# An antibody against the helices and loops of CutA

A tryptophan stands out in this site on CutA, a bacterial divalent ion tolerance protein: it is the only strand residue on a surface of helices and loops. The binder is an antibody Fv, with heavy (HC) and light (LC) chains each numbered sequentially. Every structure and binding outcome here is computed, not measured.

Target: MLVMCTVPNRDTAEILAKALVESRLAACVAIQPPGESVYRWEGRLEKSTELTLFIKTTREGYPALEAAIVRLHPYEVPEILAFDAAGLPAYMKWVSDSVIASSPLLSDSGEE

Starting design: VH: QVQLQQSGPDVVRPGVSVKISCKGSGYTFEIKGYHWVKQSHAKSLEWIGVIYTLTGSTKYNQKFKGKAAITVDKSSSTAYLELARLTSEDSAIYYCASDTQDDHDGYWGQGTSVTVSS VL: DIVLTQSPATLSVTPGDSVSLSCRASQTIFFILHWYQQKSHESPRLLIKYADRLLSGIPSRFSGSGSGTDFTLSINSVETEDFGMYFCQQDLVYPKTFGAGTKLELK

A model of the two together, with the target as the first chain:
């Protein structure tokens, strides 16, 4: 599974990439060069510099990955888009071997 | 640059409620959420919970569920902590802190002392 | 809840000494640990985030290290303005939790 996530700066990109790989929620996080995002926000056309992350994980691990990104991301509603991917079997096996389905980041005992 | 200004100290009797305010000023659009932290006489720090400004969503430390209620007024950039049915164990300094996207600072209010005396 | 154990509880030093403060987590928190300074009658002040990232405006004599369960805050050549309480805080899971603190005081 390929997951696309947008972050506001390189520091955030590095923190998320390190956290996701160290916790084994992702096999690899590729940090893209800065780009511009254009969007409508609170009635205005906004333009900002952001970075895209390409995250490689498994379908089974995705719910844990999503929760971890939401927990660590500076945006309250971050861009997280997940895509099924076909790929080289050896690479897909390496991704599967690198990822676990659960993480300490799912142990959220906070309540509303 | 964000500044958080809290309401002044309260001395209250057991069994009543108190409501503490935390007003943000400056670049308040950077504030993702307001956290509340209790500091007791033993200098221990306990996270109470958070309210997120965009959705109004809250998360609470289970220890404070039923004791604390966190709200926000988006138009005034002011968060509130309401503490119910106070006992002497609730006497503490209560801090608000911003949950920001900035590399520079977590911003903290000056603290609000709550004293519960009979 | 993740318990953070800080040691020592009190550290008495002379200005110019170099010191290290320890924070140990009850389970791995990877690198998701922050350090705060609190001087008497003041709010906590964030010094270091994510184990080793020094905040802007904090003197370079402060540094952080560690990962997993063992973390260290180092102060190279303590100055008189550094005396006060130091807290570690984990930000991996809710509830967020703090250590009990280390008091840095004049010998």
């Amino acid at each position: 599974m390929l997951v696309m996530c947008t972050v506001p700066n390189r520091d955030t990109a590095e923190i998320l990439a390190k956290a996701l790989v160290e916790s084994r929620l992702a096999a690899c996080v590729a940090i893209q060069p800065p780009g511009e995002s254009v969007y409508r926000w609170e009635g205005r056309l906004e333009k900002s510099t952001e970075l895209t992350l390409f995250i490689k994980t498994t379908r089974e691990g995705y719910p844990a990955l999503e929760a971890a990104i939401v927990r660590l991301h500076p945006y309250e509603v971050p861009e997280i888009l997940a895509f099924d991917a076909a790929g080289l079997p050896a690479y897909m096996k390496w991704v599967s071997d690198s990822v676990i389905a659960s993480s300490p980041l799912l142990s959220d005992s906070g309540e509303e | 640059q964000v500044q958080l200004q809290q309401s002044g100290p309260d001395v209250v009797r057991p069994g009543v409620s108190v409501k503490i305010s935390c007003k943000g000023s400056g670049y308040t659009f950077e504030i993702k959420g307001y956290h509340w932290v209790k500091q007791s006489h033993a200098k221990s720090l306990e996270w109470i919970g958070v309210i997120y400004t965009l959705t109004g969503s809250t998360k609470y430390n289970q220890k404070f569920k039923g004791k604390a209620a966190i709200t926000v007024d988006k138009s005034s950039s002011t968060a509130y902590l309401e503490l119910a049915r106070l006992t002497s164990e609730d006497s503490a300094i209560y801090y608000c802190a911003s949950d920001t996207q900035d590399d520079h600072d977590g911003y903290w209010g000056q603290g609000t002392s709550v004293t519960v005396s009979s | 809840d993740i318990v953070l154990t800080q040691s020592p509880a009190t550290l008495s030093v002379t200005p110019g000494d170099s010191v290290s403060l320890s924070c140990r987590a009850s389970q791995t928190i990877f690198f998701i640990l922050h350090w705060y300074q609190q001087k008497s009658h003041e709010s906590p002040r964030l010094l270091i985030k994510y184990a080793d990232r020094l905040l802007s405006g904090i003197p370079s004599r402060f540094s952080g290290s560690g990962s997993g369960t063992d973390f260290t805050l180092s102060i190279n050549s303590v100055e008189t303005e550094d005396f006060g309480m130091y807290f570690c805080q984990q930000d991996l899971v809710y509830p967020k939790t703090f250590g009990a603190g280390t008091k840095l005081e004049l010998k």

Binder residues carry HC or LC, and target residues have no prefix. Each mutant is built on, and compared with, the incumbent, the best design so far.

## The light chain and the target's helices

Q: Is predicted binding preserved, improved or reduced following HC D103E/LC F30W?

A: Improved, and this mutant becomes the incumbent. LC Phe30 lay against Glu22, Ser23 and Pro104. The larger tryptophan leaves Glu22 and adds Ala19, Leu25 and Ala68, plausibly covering more nonpolar surface. HC 103 has no lasting contact either way, though neither mutation is tested alone.

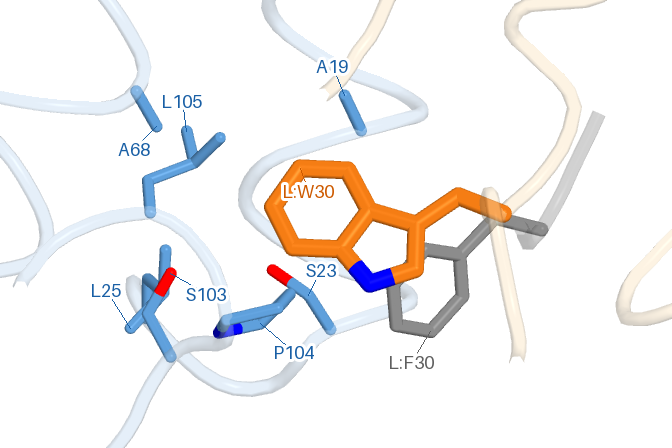
LC F30W near Ala19, Leu25 and Ala68, with the old side chain gray, the new one orange and target residues blue. In every panel, a dashed line is a polar contact in that particular model; some don't hold up in repeat predictions, and the text doesn't count them.

Q: Is LC W30F/F31P predicted to bind more tightly than the incumbent?

A: No, far less tightly, with no reliable bound structure. LC Phe31 covered Ile15, Lys18 and Ala19. Since the starting design accommodates LC Phe30, suspicion falls on proline, which removes an aromatic ring and constrains the backbone.

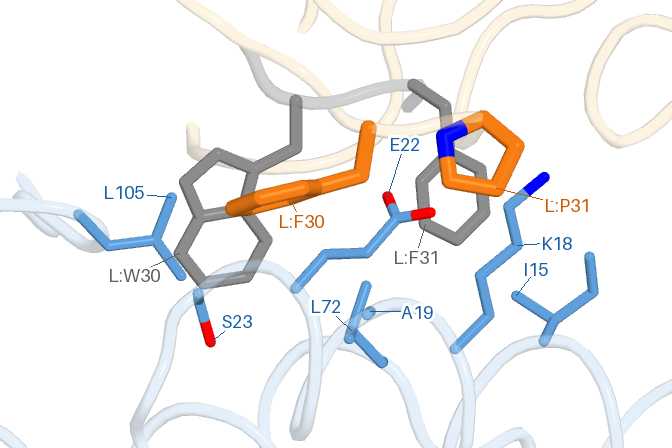
LC W30F/F31P near Ile15, Lys18 and Ala19.

Q: Does HC E30I/LC V93Y weaken or strengthen predicted binding?

A: Neither; it holds about steady, and the incumbent stays. LC 93 trades Asp108 for Pro104 and Leu105, suitable neighbours for a ring, but LC Trp30 loses Leu25. HC 30 gives up only a glancing contact with Trp41.

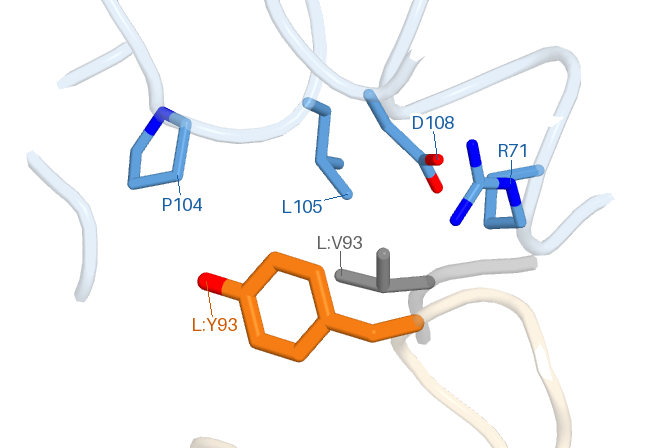
LC V93Y near Pro104, Leu105 and Asp108.

Q: With HC Y52F/LC W30F/LC K96E, is predicted binding preserved, improved or reduced?

A: Roughly preserved, so nothing carries forward. LC Glu96 turns a like-charge approach to Arg71 into a salt bridge, while LC Phe30 retreats to Glu22 and Ser23. These effects may cancel. HC 52 still rests against Glu76 without its hydroxyl.

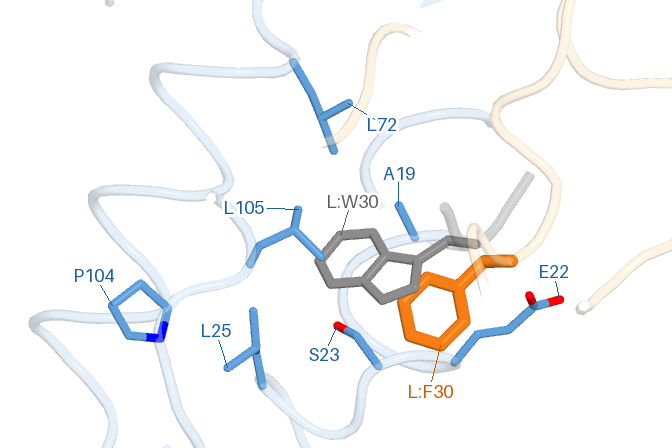
LC W30F near Glu22, Ser23 and Leu25.

## Arg71 and the target's tail

Q: Should LC V93N/Y94E bind more tightly than the incumbent?

A: No, far less tightly by prediction, and its placement is uncertain. LC Val93 touched Asp108, and LC Tyr94 leaned on Arg71. Glutamate might seem a good partner for arginine, but it sacrifices the ring and may be repelled by the acidic tail.

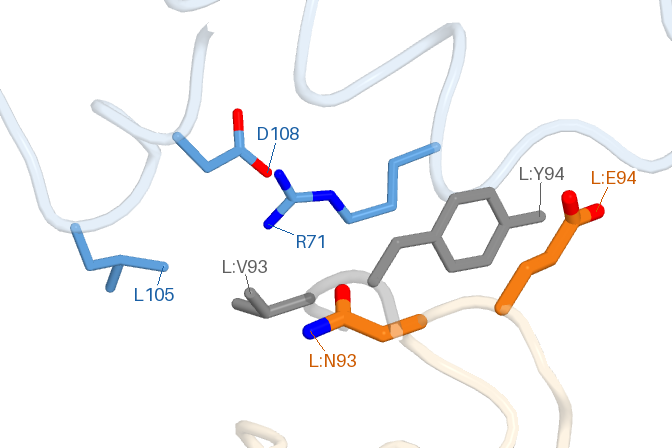
LC V93N/Y94E near Arg71 and Asp108.

Q: Is HC T58L/LC V93N expected to weaken or strengthen binding?

A: It weakens it. LC Asn93 exchanges the Asp108 contact for hydrogen bonds to the Leu105 and Ser107 backbone, and HC 58 still only grazes Glu112. Elsewhere, HC Lys32 loses Tyr75 and HC Leu54 loses Val77, perhaps outweighing the gains. Because this mutant keeps a defined complex, LC Glu94 looks the larger problem in the previous one.

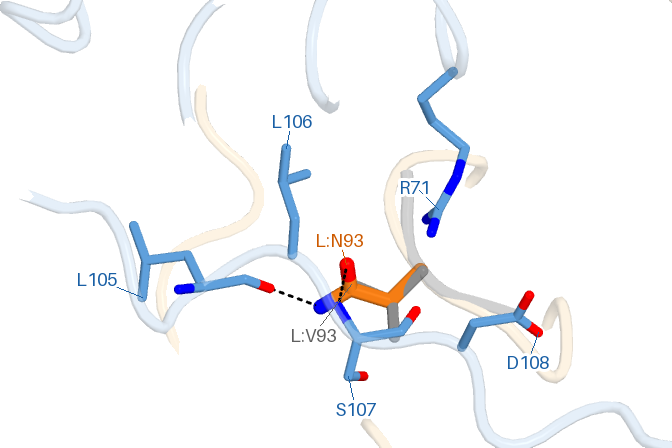
LC V93N near Leu105, Ser107 and Asp108.

## The Glu76 loop and its surroundings

Q: Does HC T55I/LC R53I leave predicted binding preserved, improved or reduced?

A: Greatly reduced, with no dependable complex. HC Thr55 hydrogen-bonded to Glu76, and LC Arg53 formed salt bridges with Asp11 and Glu14. Isoleucine can replace neither the hydroxyl nor the charge, so either loss could be responsible.

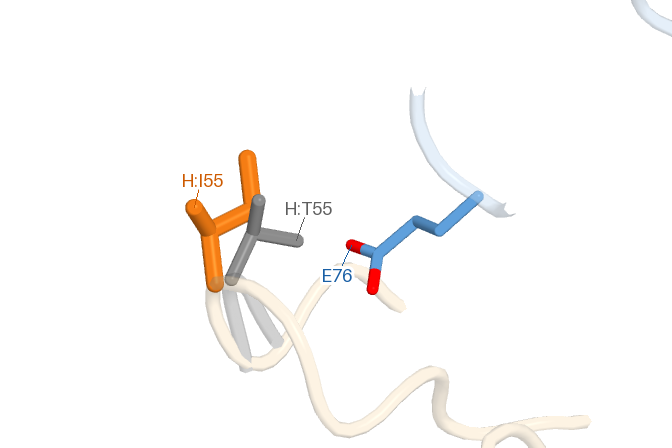
HC T55I beside Glu76, laid onto the incumbent's pose.

Q: Does the model have HC E30T/Y52S binding more tightly than the incumbent?

A: No, much less tightly. Serine hardly reaches Glu76, where HC Tyr52 rested. The binder shifts, and HC Lys32 loses His73, Pro74 and Tyr75. HC 30 merely brushed Trp41 and tolerated isoleucine earlier, so the missing ring is the likelier cause.

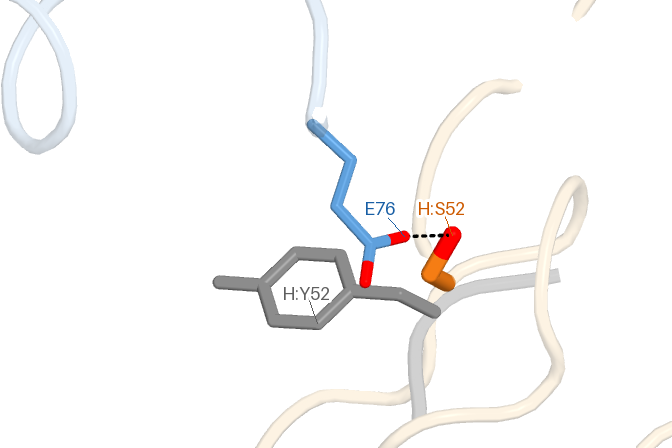
HC Y52S beside Glu76.

Q: Does HC K32S/HC Q101R/LC Y50W weaken or strengthen modelled binding?

A: Neither appreciably, and the incumbent remains. HC Ser32 abandons the lysine's hold on the loop from His73 to Glu76. HC Arg101 leaves Tyr75 and hydrogen-bonds to the backbone of Val70, Arg71 and His73, so one long cation may compensate for another. LC Trp50 keeps the tyrosine's contact with Ile15.

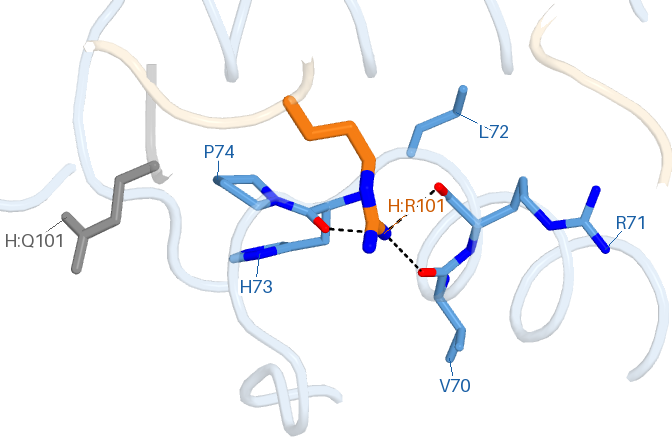
HC Q101R near Val70, Arg71 and His73, with the old binder laid onto the new pose.

Q: Is predicted binding preserved, improved or reduced after HC L54R/LC V93Y?

A: Sharply reduced, leaving no convincing placement. HC Leu54 nestled against Trp41, Glu76 and Val77. LC Tyr93 was tolerated before, which points to arginine as a poor fit for this partly hydrophobic patch, despite the nearby acid.

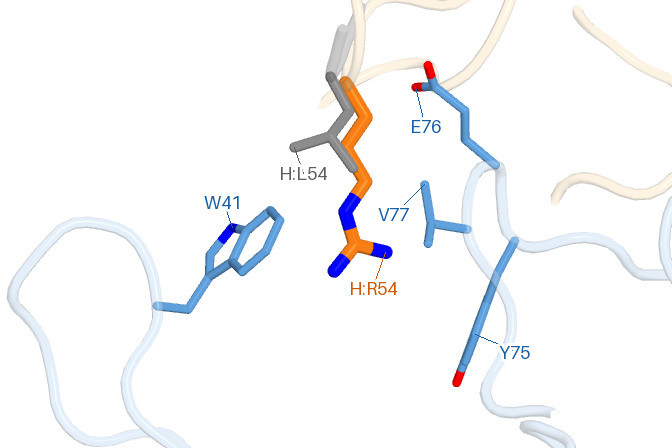
HC L54R near Trp41, Glu76 and Val77, laid onto the incumbent's pose.

Q: Is HC T55Y/LC D91N expected to bind more tightly than the incumbent?

A: No, far less tightly, and no trustworthy complex emerges. Tyrosine has a hydroxyl, but probably holds it too far out to copy the bond from HC Thr55 to Glu76. LC Asn91 also removes a charge that paired with Arg71 in the starting design, so the blame cannot be divided.

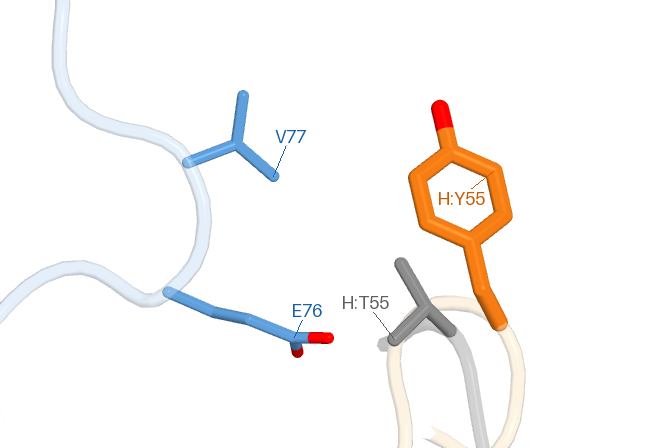
HC T55Y near Glu76 and Val77, laid onto the incumbent's pose.

Q: Does HC T58R/HC K59S/LC Y50R weaken or strengthen computed binding?

A: It weakens it severely, leaving the binder's position unresolved. HC Thr58 and HC Lys59 only skimmed the tail, whereas LC Tyr50 lay against Ile15. Putting a charge on that nonpolar contact is a plausible cause, though unproven.

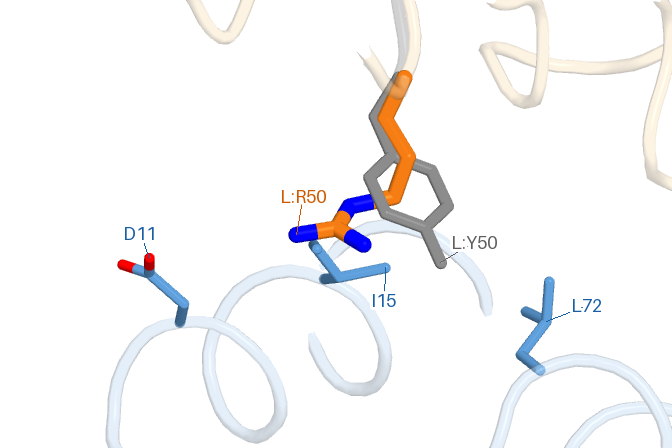
LC Y50R near Asp11, Ile15 and Leu72, laid onto the incumbent's pose.

Q: Following HC Y52F/T55S, is predicted binding preserved, improved or reduced?

A: Improved, making this the new incumbent. HC Phe52 keeps a ring against Glu76. HC Ser55 retains the threonine's hydrogen bonds to that residue while shedding a methyl group and some packing. No new contact appears, so the contacts do not explain the gain.

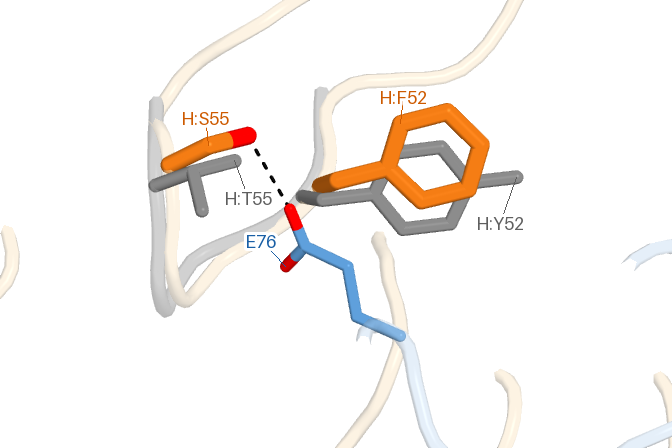
HC Y52F/T55S beside Glu76.

## The loops on either side of Arg71

Q: Is LC D91W/V93Q predicted to bind more tightly than the incumbent?

A: No, far less tightly. Both old side chains only brushed Arg71. LC Trp91 now touches Leu72, and LC Gln93 hydrogen-bonds to the Leu105 backbone. These contacts do not account for the drop, though added bulk or the lost negative charge near Arg71 might.

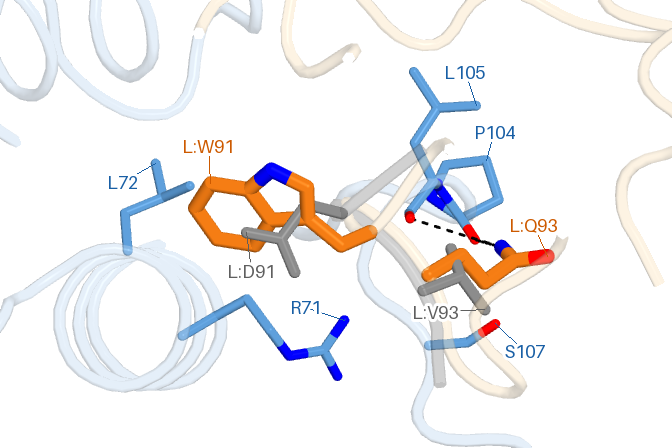
LC D91W/V93Q near Arg71, Leu72 and Leu105.

Q: Should HC Y34F/LC Y94R/LC K96E weaken or strengthen binding?

A: It strengthens predicted binding and replaces the incumbent. Like the tyrosine, LC Arg94 lies along Arg71, but it adds a salt bridge to Asp108, contact with Gly110 and a backbone hydrogen bond to Ser109. These may outweigh having two arginines close together. HC 34 and LC 96 make no lasting target contact before or after, although indirect contributions remain possible.

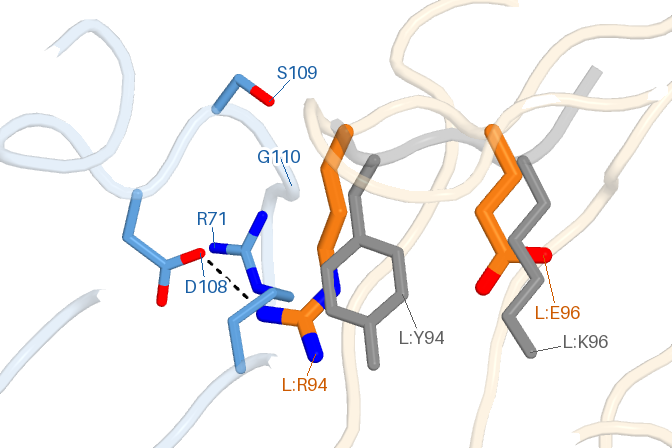
LC Y94R/K96E near Arg71, Asp108 and Ser109.

Q: Is modelled binding preserved, improved or reduced by HC K32S/LC V93A?

A: Reduced, so the incumbent stands. HC Ser32 loses the hydrogen bond to the His73 backbone and the contacts with Pro74, Tyr75 and Glu76, this time without HC Arg101 to compensate. LC Ala93 also lets go of Pro104. Both truncations may contribute.

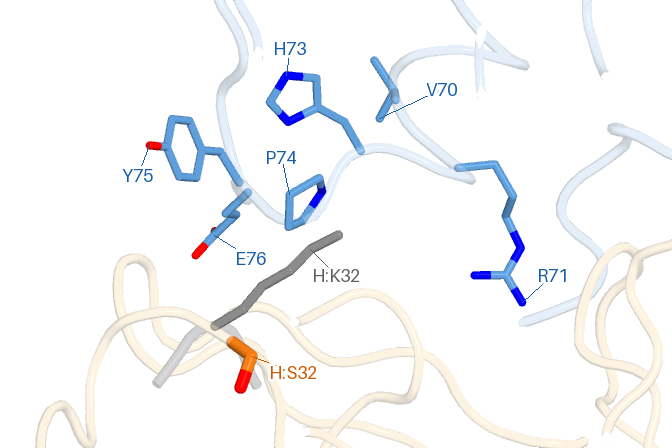
HC K32S near His73, Pro74, Tyr75 and Glu76.

## What the target wants

The best design carries HC Y34F/Y52F/T55S/D103E and LC F30W/Y94R/K96E. It has a confidently modelled interface and is predicted to bind far better than the starting design.

Final design: VH: QVQLQQSGPDVVRPGVSVKISCKGSGYTFEIKGFHWVKQSHAKSLEWIGVIFTLSGSTKYNQKFKGKAAITVDKSSSTAYLELARLTSEDSAIYYCASDTQDEHDGYWGQGTSVTVSS VL: DIVLTQSPATLSVTPGDSVSLSCRASQTIWFILHWYQQKSHESPRLLIKYADRLLSGIPSRFSGSGSGTDFTLSINSVETEDFGMYFCQQDLVRPETFGAGTKLELK

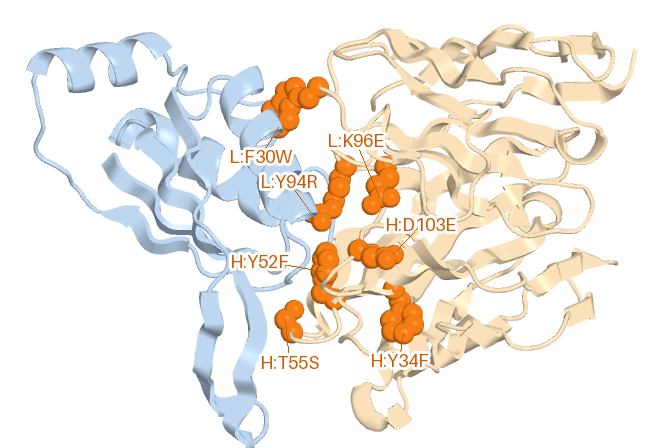
The final complex, with the target pale blue, the binder pale orange and side chains that differ from the start as orange spheres.

Around Glu76, the predictions favor a ring at HC 52, leucine at HC 54 against Trp41 and Val77, and a small hydroxyl side chain at HC 55. The neighbouring backbone suits a long cation, either HC Lys32 or possibly HC Arg101.

On the helices, they favor aromatics at LC 30, 31 and 50, with LC Arg53 facing Asp11 and Glu14. The acidic tail suits positive charge, with LC Arg94 meeting Asp108, HC Lys65 meeting Glu111 and HC Lys59 meeting Glu112.

They disfavor proline at LC 31, arginine at HC 54 or LC 50, serine at HC 52, bulk at HC 55, glutamate at LC 94, and replacing LC Asp91 or LC Arg53. Each of these warnings is an inference, because every mutant changes several residues at once.